Q: The target is an Lrp/AsnC family transcriptional regulator from Pseudomonadota.

Target sequence: MQQMTQRDLDPMDLRILDVLQQNGNASAAEIAEQVGLTATTAWRRISRLEEEGIIRQRVALLDREAVGLTVMVFATVRLSSQGRDAIEKFKQAVRKHPEILECYTMLGETDFLLRIVTRDIKAYEAFYLDYLSRFPGVQVVNSSIALAPIKETTALPLTKA

Starting minibinder sequence: SPEAEANARKAAELLAQARALAAGRPGASVTVFERYEGGRVVQIDTELRLSPRLRLRFRVILR

Predicted starting complex, target first:
């Protein structure tokens, strides 16, 4: 049975969420001031949004260049037709490697899209040779290095179009 | 534009890394393709081949 989600978040919830996605360190009191609530009411709403999983987590966002991870690769992976039985093993291998920031199942001629970060191209080669190429069922990997980002945001568009 | 300059600087850095990795390494290569419009380079594609199965690609748009 699915939990009744807060798909009908009220306008105040959306304002709170928007403040938090721009500044995850905002206190309940700071948010209350910005959106026109008491601190207690803001705290209760934030606590509910966290408990319900609407606020998934609060984390610092890092500049990957500043921490030495200067290469970001978008890789597409196609598994062999026999490798479809190994799909779960592939997923588990992906989950074990912190170099892989995202992995999505795709429709079409490729099976997965991965976002991978390493300190340089040599490190990407080592990761490919030691791990990625050896994941269960991997047949084809195509790697494209991302350049400087034009836009990179975690903020979701909370006001509808 | 600032974005185009940032991309060009990153591409130059990546190309230098690619050439260093390929230097003296049998079977490795760096291939650069340029697209022209009106006698001016408007796009540069780089492919680093490190093995038959590992190729890394990036594209710079200069328009």
């Amino acid at each position: 049975m699915q939990q009744m989600t807060q798909r009908d978040l009220d306008p105040m919830d959306l304002r709170i969420l928007d403040v938090l996605q721009q500044n995850g360190n905002a206190s309940a009191a700071e948010i209350a001031e910005q959106v026109g609530l008491t601190a207690t009411t803001a705290w209760r709403r934030i606590s509910r949004l966290e408990e319900e999983g609407i606020i998934r987590q609060r984390v610092a966002l890092l500049d990957r260049e500043a921490v030495g991870l200067t290469v970001m690769v978008f890789a597409t992976v196609r598994l062999s037709s026999q490798g479809r039985d190994a799909i779960e093993k592939f997923k588990q291998a992906v989950r074990k490697h912190p170099e892989i920031l995202e992995c999505y199942t795709m429709l079409g001629e490729t099976d997965f899209l991965l976002r991978i970060v390493t300190r340089d191209i040599k490190a990407y080669e080592a990761f490919y040779l030691d791990y990625l190429s050896r994941f269960p069922g991997v047949q084809v990997v195509n790697s494209s290095i991302a350049l400087a980002p034009i836009k990179e945001t975690t903020a979701l568009p909370l006001t509808k179009a | 534009s600032p974005e185009a300059e940032a991309n060009a600087r990153k591409a130059a850095e990546l190309l230098a890394q690619a050439r260093a990795l390929a230097a003296g390494r049998p079977g490795a290569s760096v291939t650069v393709f340029e697209r022209y419009e009106g006698g001016r380079v408007v796009q540069i594609d780089t492919e680093l081949r490190l093995s038959p199965r590992l190729r890394l690609r990036f594209r710079v748009i200069l328009r």

A: Every structure and binding outcome here is predicted, and none comes from a measurement.

Q: The first mutant is L54F, in the binder's third strand. What does Leu54 touch, and what does the mutation do?

A: The starting design has no reliable placement on the target, so Leu54's contacts are unknown. The mutation is expected to enhance affinity greatly, making this the best design so far. Phe54 rests against the target's Tyr124, Glu125 and Tyr128. Its broad ring probably suits the tyrosines of this helix and helps anchor the binder.

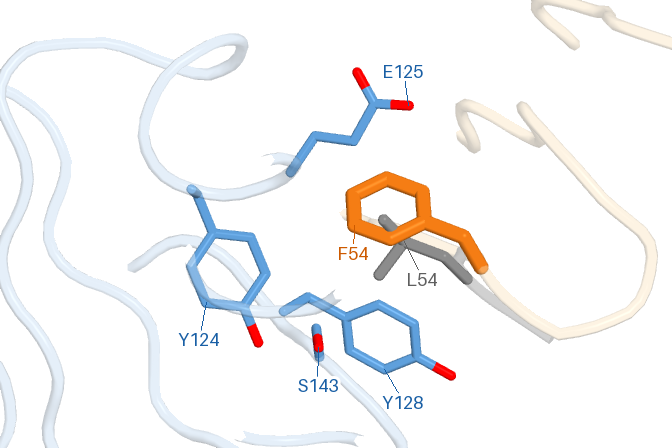
L54F beside target Tyr124, Glu125 and Tyr128, with the old side chain gray, the new one orange and target residues blue. Here and below, any dashes link polar atoms that lie close in one sampled model; the discussion ignores those that don't recur across predictions.

Q: With Phe54 in place, what about L21E in the binder's first helix?

A: Leu21 lies against the target's Ile121 and Lys122. Glutamate is expected to reduce affinity sharply, so leucine stays. The mutant has no dependable binding position, likely because a charge is costly to bury against isoleucine, even with a lysine nearby.

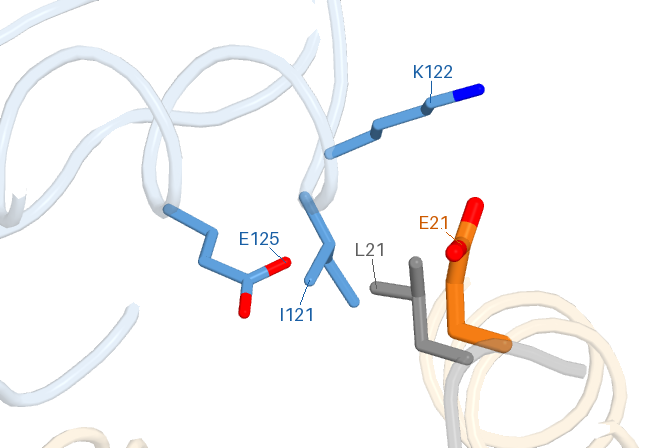
L21E with target Ile121, Lys122 and Glu125.

Q: How does F58M, in the third strand, fare?

A: The binder's Phe58 touches the target's Ile145. Reduced affinity is expected, and the mutation is dropped. Met58 contacts target Leu147 instead, which suggests that a flexible chain covers this hydrophobic patch less well than a ring.

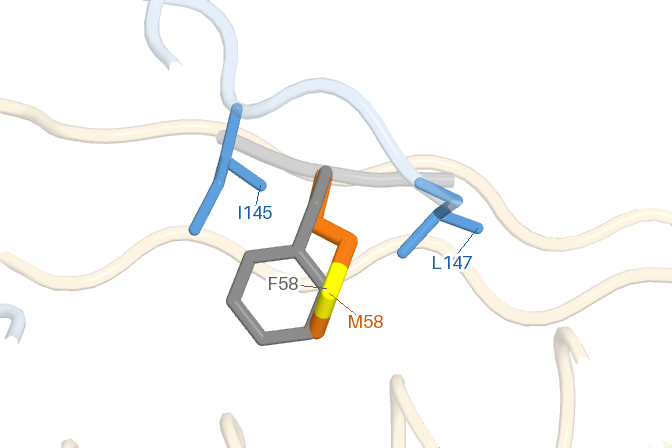
F58M near target Ile145 and Leu147.

Q: R53N changes a binder loop. What happens there?

A: Arg53 makes a hydrogen bond through its backbone to the target's Tyr128. Predicted affinity is about the same, and Arg53 is retained. Asn53 makes that bond too, which may be why the side chain matters little. Elsewhere, binder Lys10 gains contact with target Leu147, while binder Arg55 loses a hydrogen bond to target Asn142.

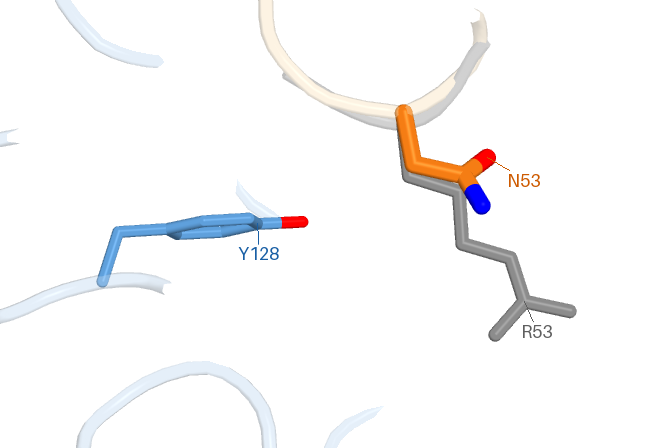
R53N beside target Tyr128.

Q: And R25H, at another loop arginine?

A: The binder's Arg25 forms a salt bridge with the target's Glu125. This mutation is expected to reduce affinity greatly and is set aside. The binder can no longer be placed with confidence. Histidine is shorter and mostly uncharged, so it probably cannot replace that charge pairing.

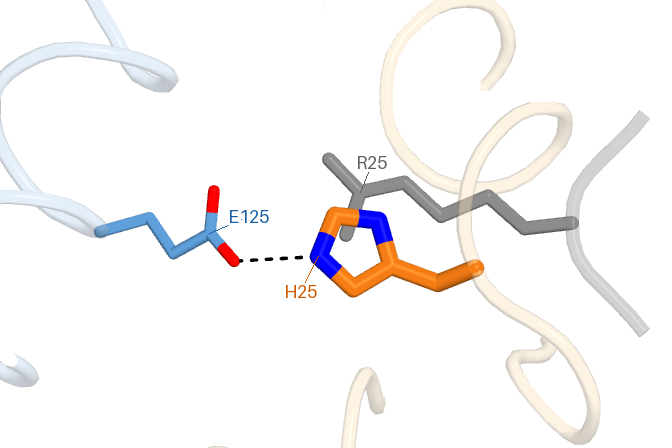
R25H with target Glu125.

Q: What does L56K do in the third strand?

A: The binder's Leu56 nestles among the target's Val73, Ile121, Tyr124, Ser143 and Ile145. A large reduction in affinity is expected, so Leu56 remains. No trustworthy arrangement of the complex emerges with lysine, presumably because it brings a charge into a largely nonpolar pocket.

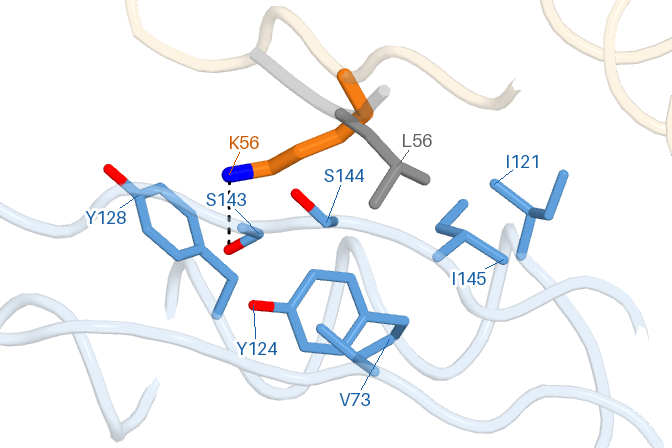
L56K among target Val73, Ile121, Tyr124, Ser143 and Ile145.

Q: How about A18R, in the first helix?

A: The binder's Ala18 only grazes the target's Ile121. Arginine is expected to reduce affinity severely and is not kept. The binding position becomes uncertain. A light contact need not mean spare room, and a long, charged side chain may simply not fit here.

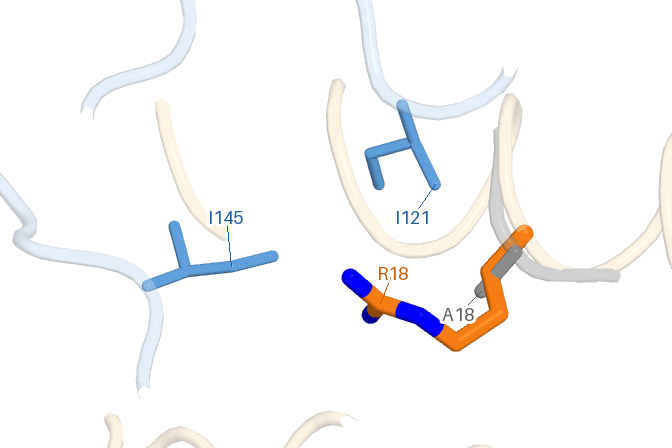
A18R near target Ile121 and Ile145.

Q: L50A shortens a side chain in the second strand. What follows?

A: The binder's Leu50 leans on the target's Glu125. The mutation is expected to reduce affinity, leaving the best design so far unchanged. Ala50 hardly reaches Glu125, and binder Leu21 trades its contact with target Ile121 for Glu125. Leucine's bulk at position 50 seems to support the surrounding packing.

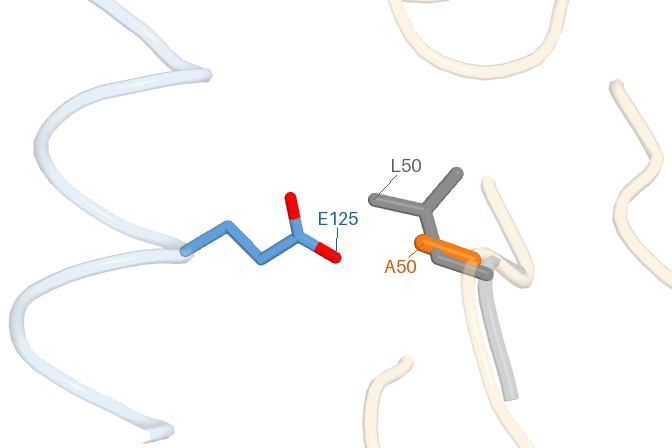
L50A beside target Glu125.

Q: V60A shortens one in the third strand. How does it compare?

A: The binder's Val60 sits against the target's Leu147. Alanine is expected to enhance affinity, and this mutant becomes the best design so far. Ala60 just brushes Leu147, while binder Phe58 now reaches that leucine. The smaller side chain may let the neighboring ring settle against the target.

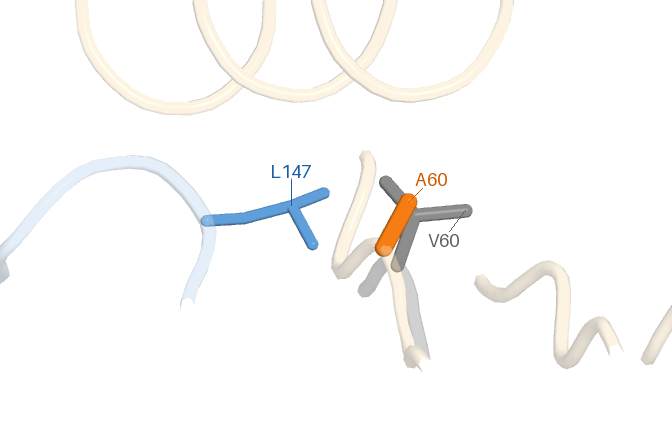
V60A with target Leu147.

Q: On the design carrying L54F+V60A, what does F58W do?

A: Here the binder's Phe58 contacts the target's Ile145 and Leu147. Enhanced affinity is expected, so the mutation is carried forward. Trp58 keeps both contacts and adds target Ile121. Its larger ring system probably spans the hydrophobic surface between the target's strand and helix more fully.

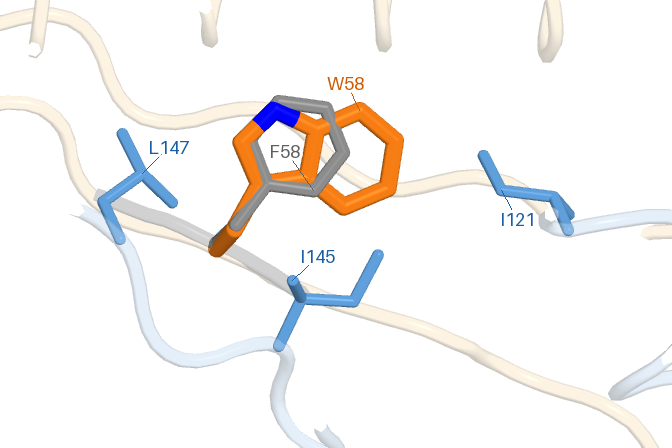
F58W with target Ile121, Ile145 and Leu147.

Q: The best design so far is now L54F+F58W+V60A. What if it takes F54N?

A: The binder's Phe54 lies against the target's Tyr124, Glu125 and Tyr128. Asparagine is expected to reduce affinity greatly, so Phe54 stays. Asn54 touches Tyr128 and hydrogen-bonds to Glu125 but loses Tyr124, and binder Leu21 loses target Ile121. The new bond apparently cannot make up for the ring's packing.

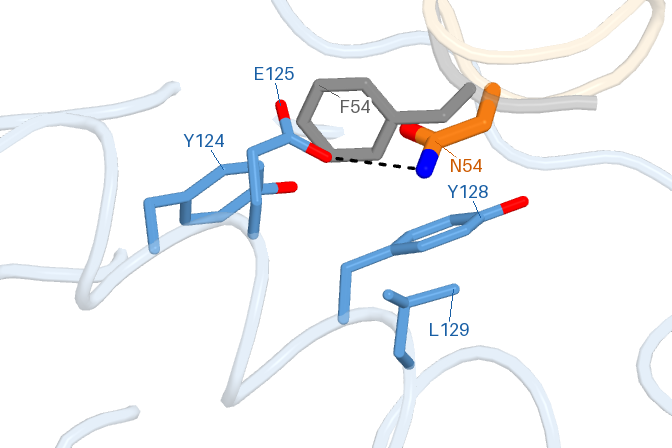
F54N near target Tyr124, Glu125 and Tyr128.

Q: And F54V, at the same position?

A: It replaces the same ring, with its contacts to target Tyr124, Glu125 and Tyr128. Expected affinity again falls steeply, and the mutation is discarded. Val54 reaches only Tyr128, and binder Leu56 loses target Ile121. Since leucine also fares poorly here, hydrophobicity alone seems insufficient without the size and flat face of a ring.

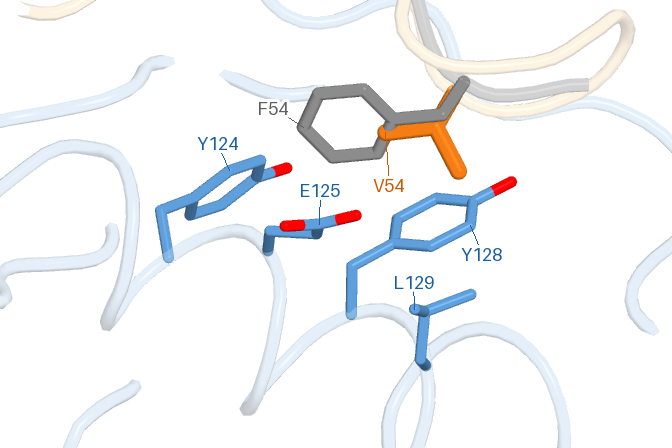
F54V near target Tyr124, Glu125 and Tyr128.

Q: What about A4V, early in the first helix?

A: The binder's Ala4 has no consistent contact with the target. Affinity is expected to stay essentially unchanged, and alanine is retained. Val4 finds no regular partner either, so the position probably lies outside the interface.

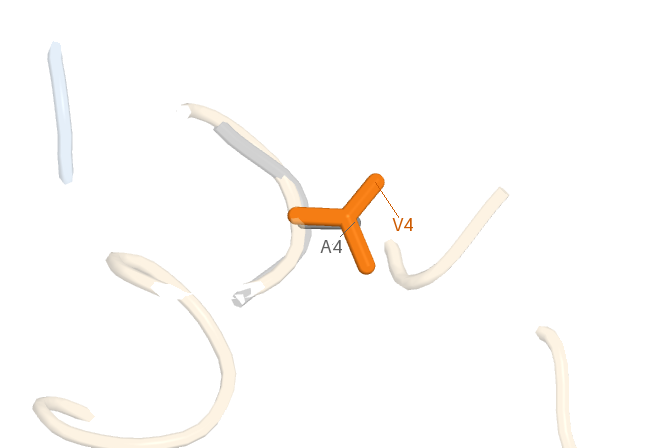
A4V, with no target residue near enough to draw.

Q: W58Y swaps one aromatic residue for another. What is the result?

A: The binder's Trp58 covers the target's Ile121, Ile145 and Leu147. Tyrosine is expected to reduce affinity, so tryptophan remains. Tyr58 holds on to Ile145 and Leu147 but misses Ile121, as phenylalanine and methionine do. That supports the idea that reaching Ile121 gives tryptophan its advantage.

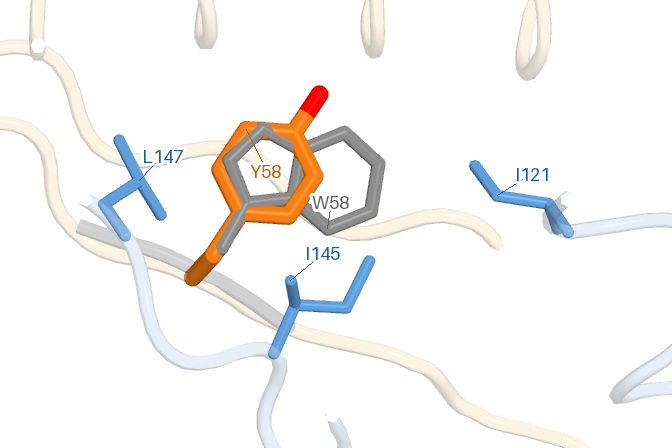
W58Y with target Ile121, Ile145 and Leu147.

Q: Back in the second strand, how does L50H do?

A: The binder's Leu50 presses against the target's Glu125. Histidine is expected to reduce affinity by a wide margin and is not adopted. Yet His50 still touches Glu125 and even adds a hydrogen bond to it, so the contacts do not explain the loss. A polar ring may be harder to bury here than leucine.

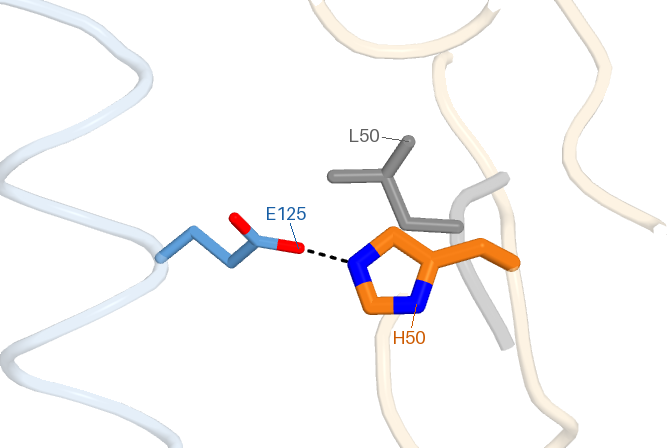
L50H beside target Glu125.

Q: What does R55N change in the third strand?

A: The binder's Arg55 makes only glancing contact with the target's Asn142 and Ser143. No real change in affinity is expected, and Arg55 stays. Asn55 skims the same residues, suggesting that neither side chain contributes much.

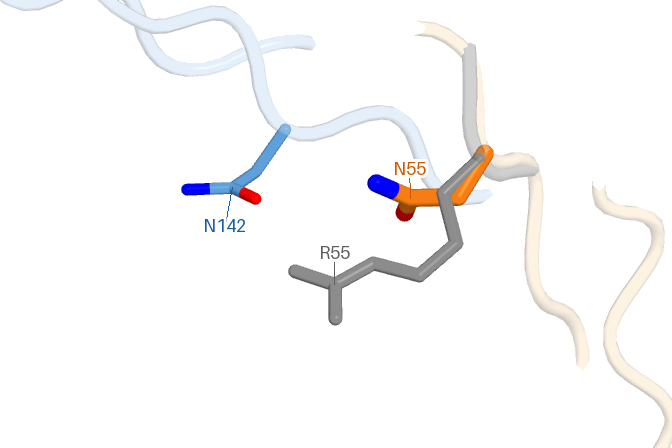
R55N near target Asn142.

Q: And R57P, further along that strand?

A: The binder's Arg57 forms backbone-to-backbone hydrogen bonds with the target's Ser143 and Ile145, pairing the strands. Proline is expected to reduce affinity and is left out. Pro57 keeps the bond to Ile145 but loses the one to Ser143. Both it and binder Leu56 gain contact with target Ser144, while binder Asn7 loses its hydrogen bond to the backbone of target Ala148. Proline has no backbone amide hydrogen to donate, which likely disrupts the pairing.

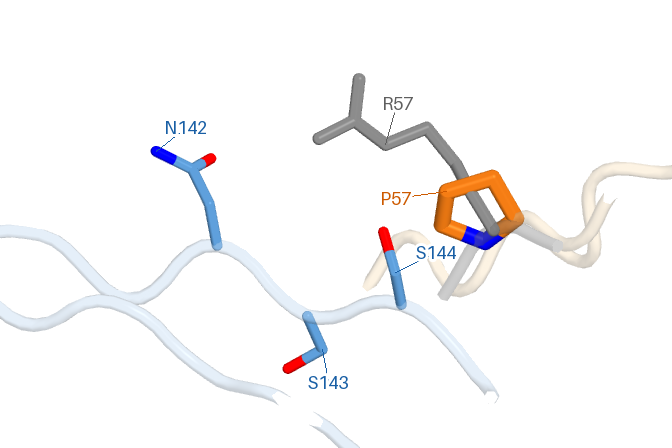
R57P with target Asn142, Ser143 and Ser144.

Q: How does R57V compare with the best design so far?

A: The starting point is again Arg57, bonded through its backbone to target Ser143 and Ile145. Expected affinity holds about level, so the mutation is not carried forward. Val57 preserves both bonds, and it and binder Leu56 gain contact with target Ser144. An intact backbone pairing appears to matter more here than the side chain.

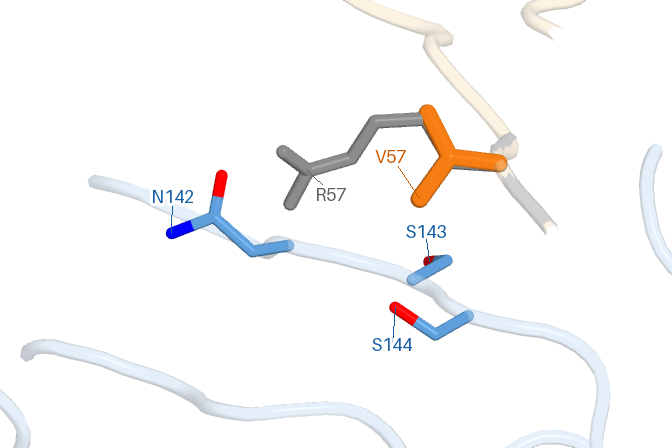
R57V with target Asn142, Ser143 and Ser144.

Q: Which design is best overall?

A: It is L54F+F58W+V60A, which has a confidently modelled interface and is expected to have far higher affinity than the start.

Its sequence: SPEAEANARKAAELLAQARALAAGRPGASVTVFERYEGGRVVQIDTELRLSPRFRLRWRAILR

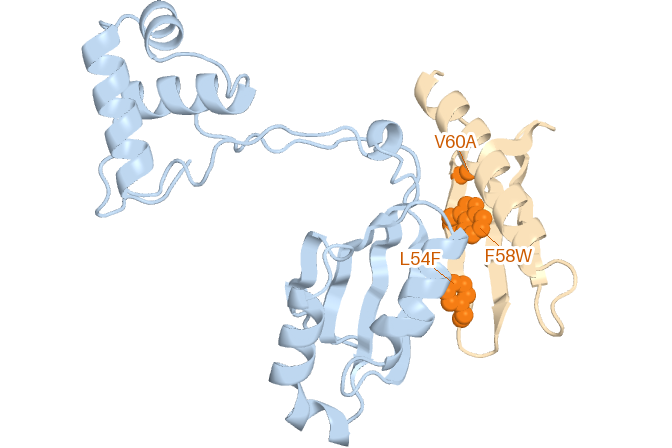
The whole final complex, with the target pale blue, the binder pale orange and the side chains of L54F+F58W+V60A as orange spheres.

Q: What does this target want from a binder?

A: The predictions favor a hydrophobic core beside a paired strand. On the binder, that means an aromatic Phe54 against target Tyr124, Glu125 and Tyr128, a nonpolar Leu56 among target Ile121, Tyr124 and Ile145, and a large Trp58 across target Ile121, Ile145 and Leu147. A small residue suits neighboring position 60, and position 57 needs a backbone able to bond with target Ser143 and Ile145.

Around that core, they favor leucines at binder positions 21 and 50, a small Ala18, and Arg25 for its salt bridge to target Glu125. The binder's Asn7, Lys10, Leu14 and Gln17 also contact the target in the model, though no mutant tests them. Binder positions 4, 53 and 55 tolerate the substitutions tried.

The predictions argue against charged replacements at binder positions 18, 21 and 56, smaller side chains at 50, 54 and 58, histidine at 25, and proline at 57. They also disfavor trading the nonpolar residues at 50 and 54 for polar ones, even when a new hydrogen bond appears.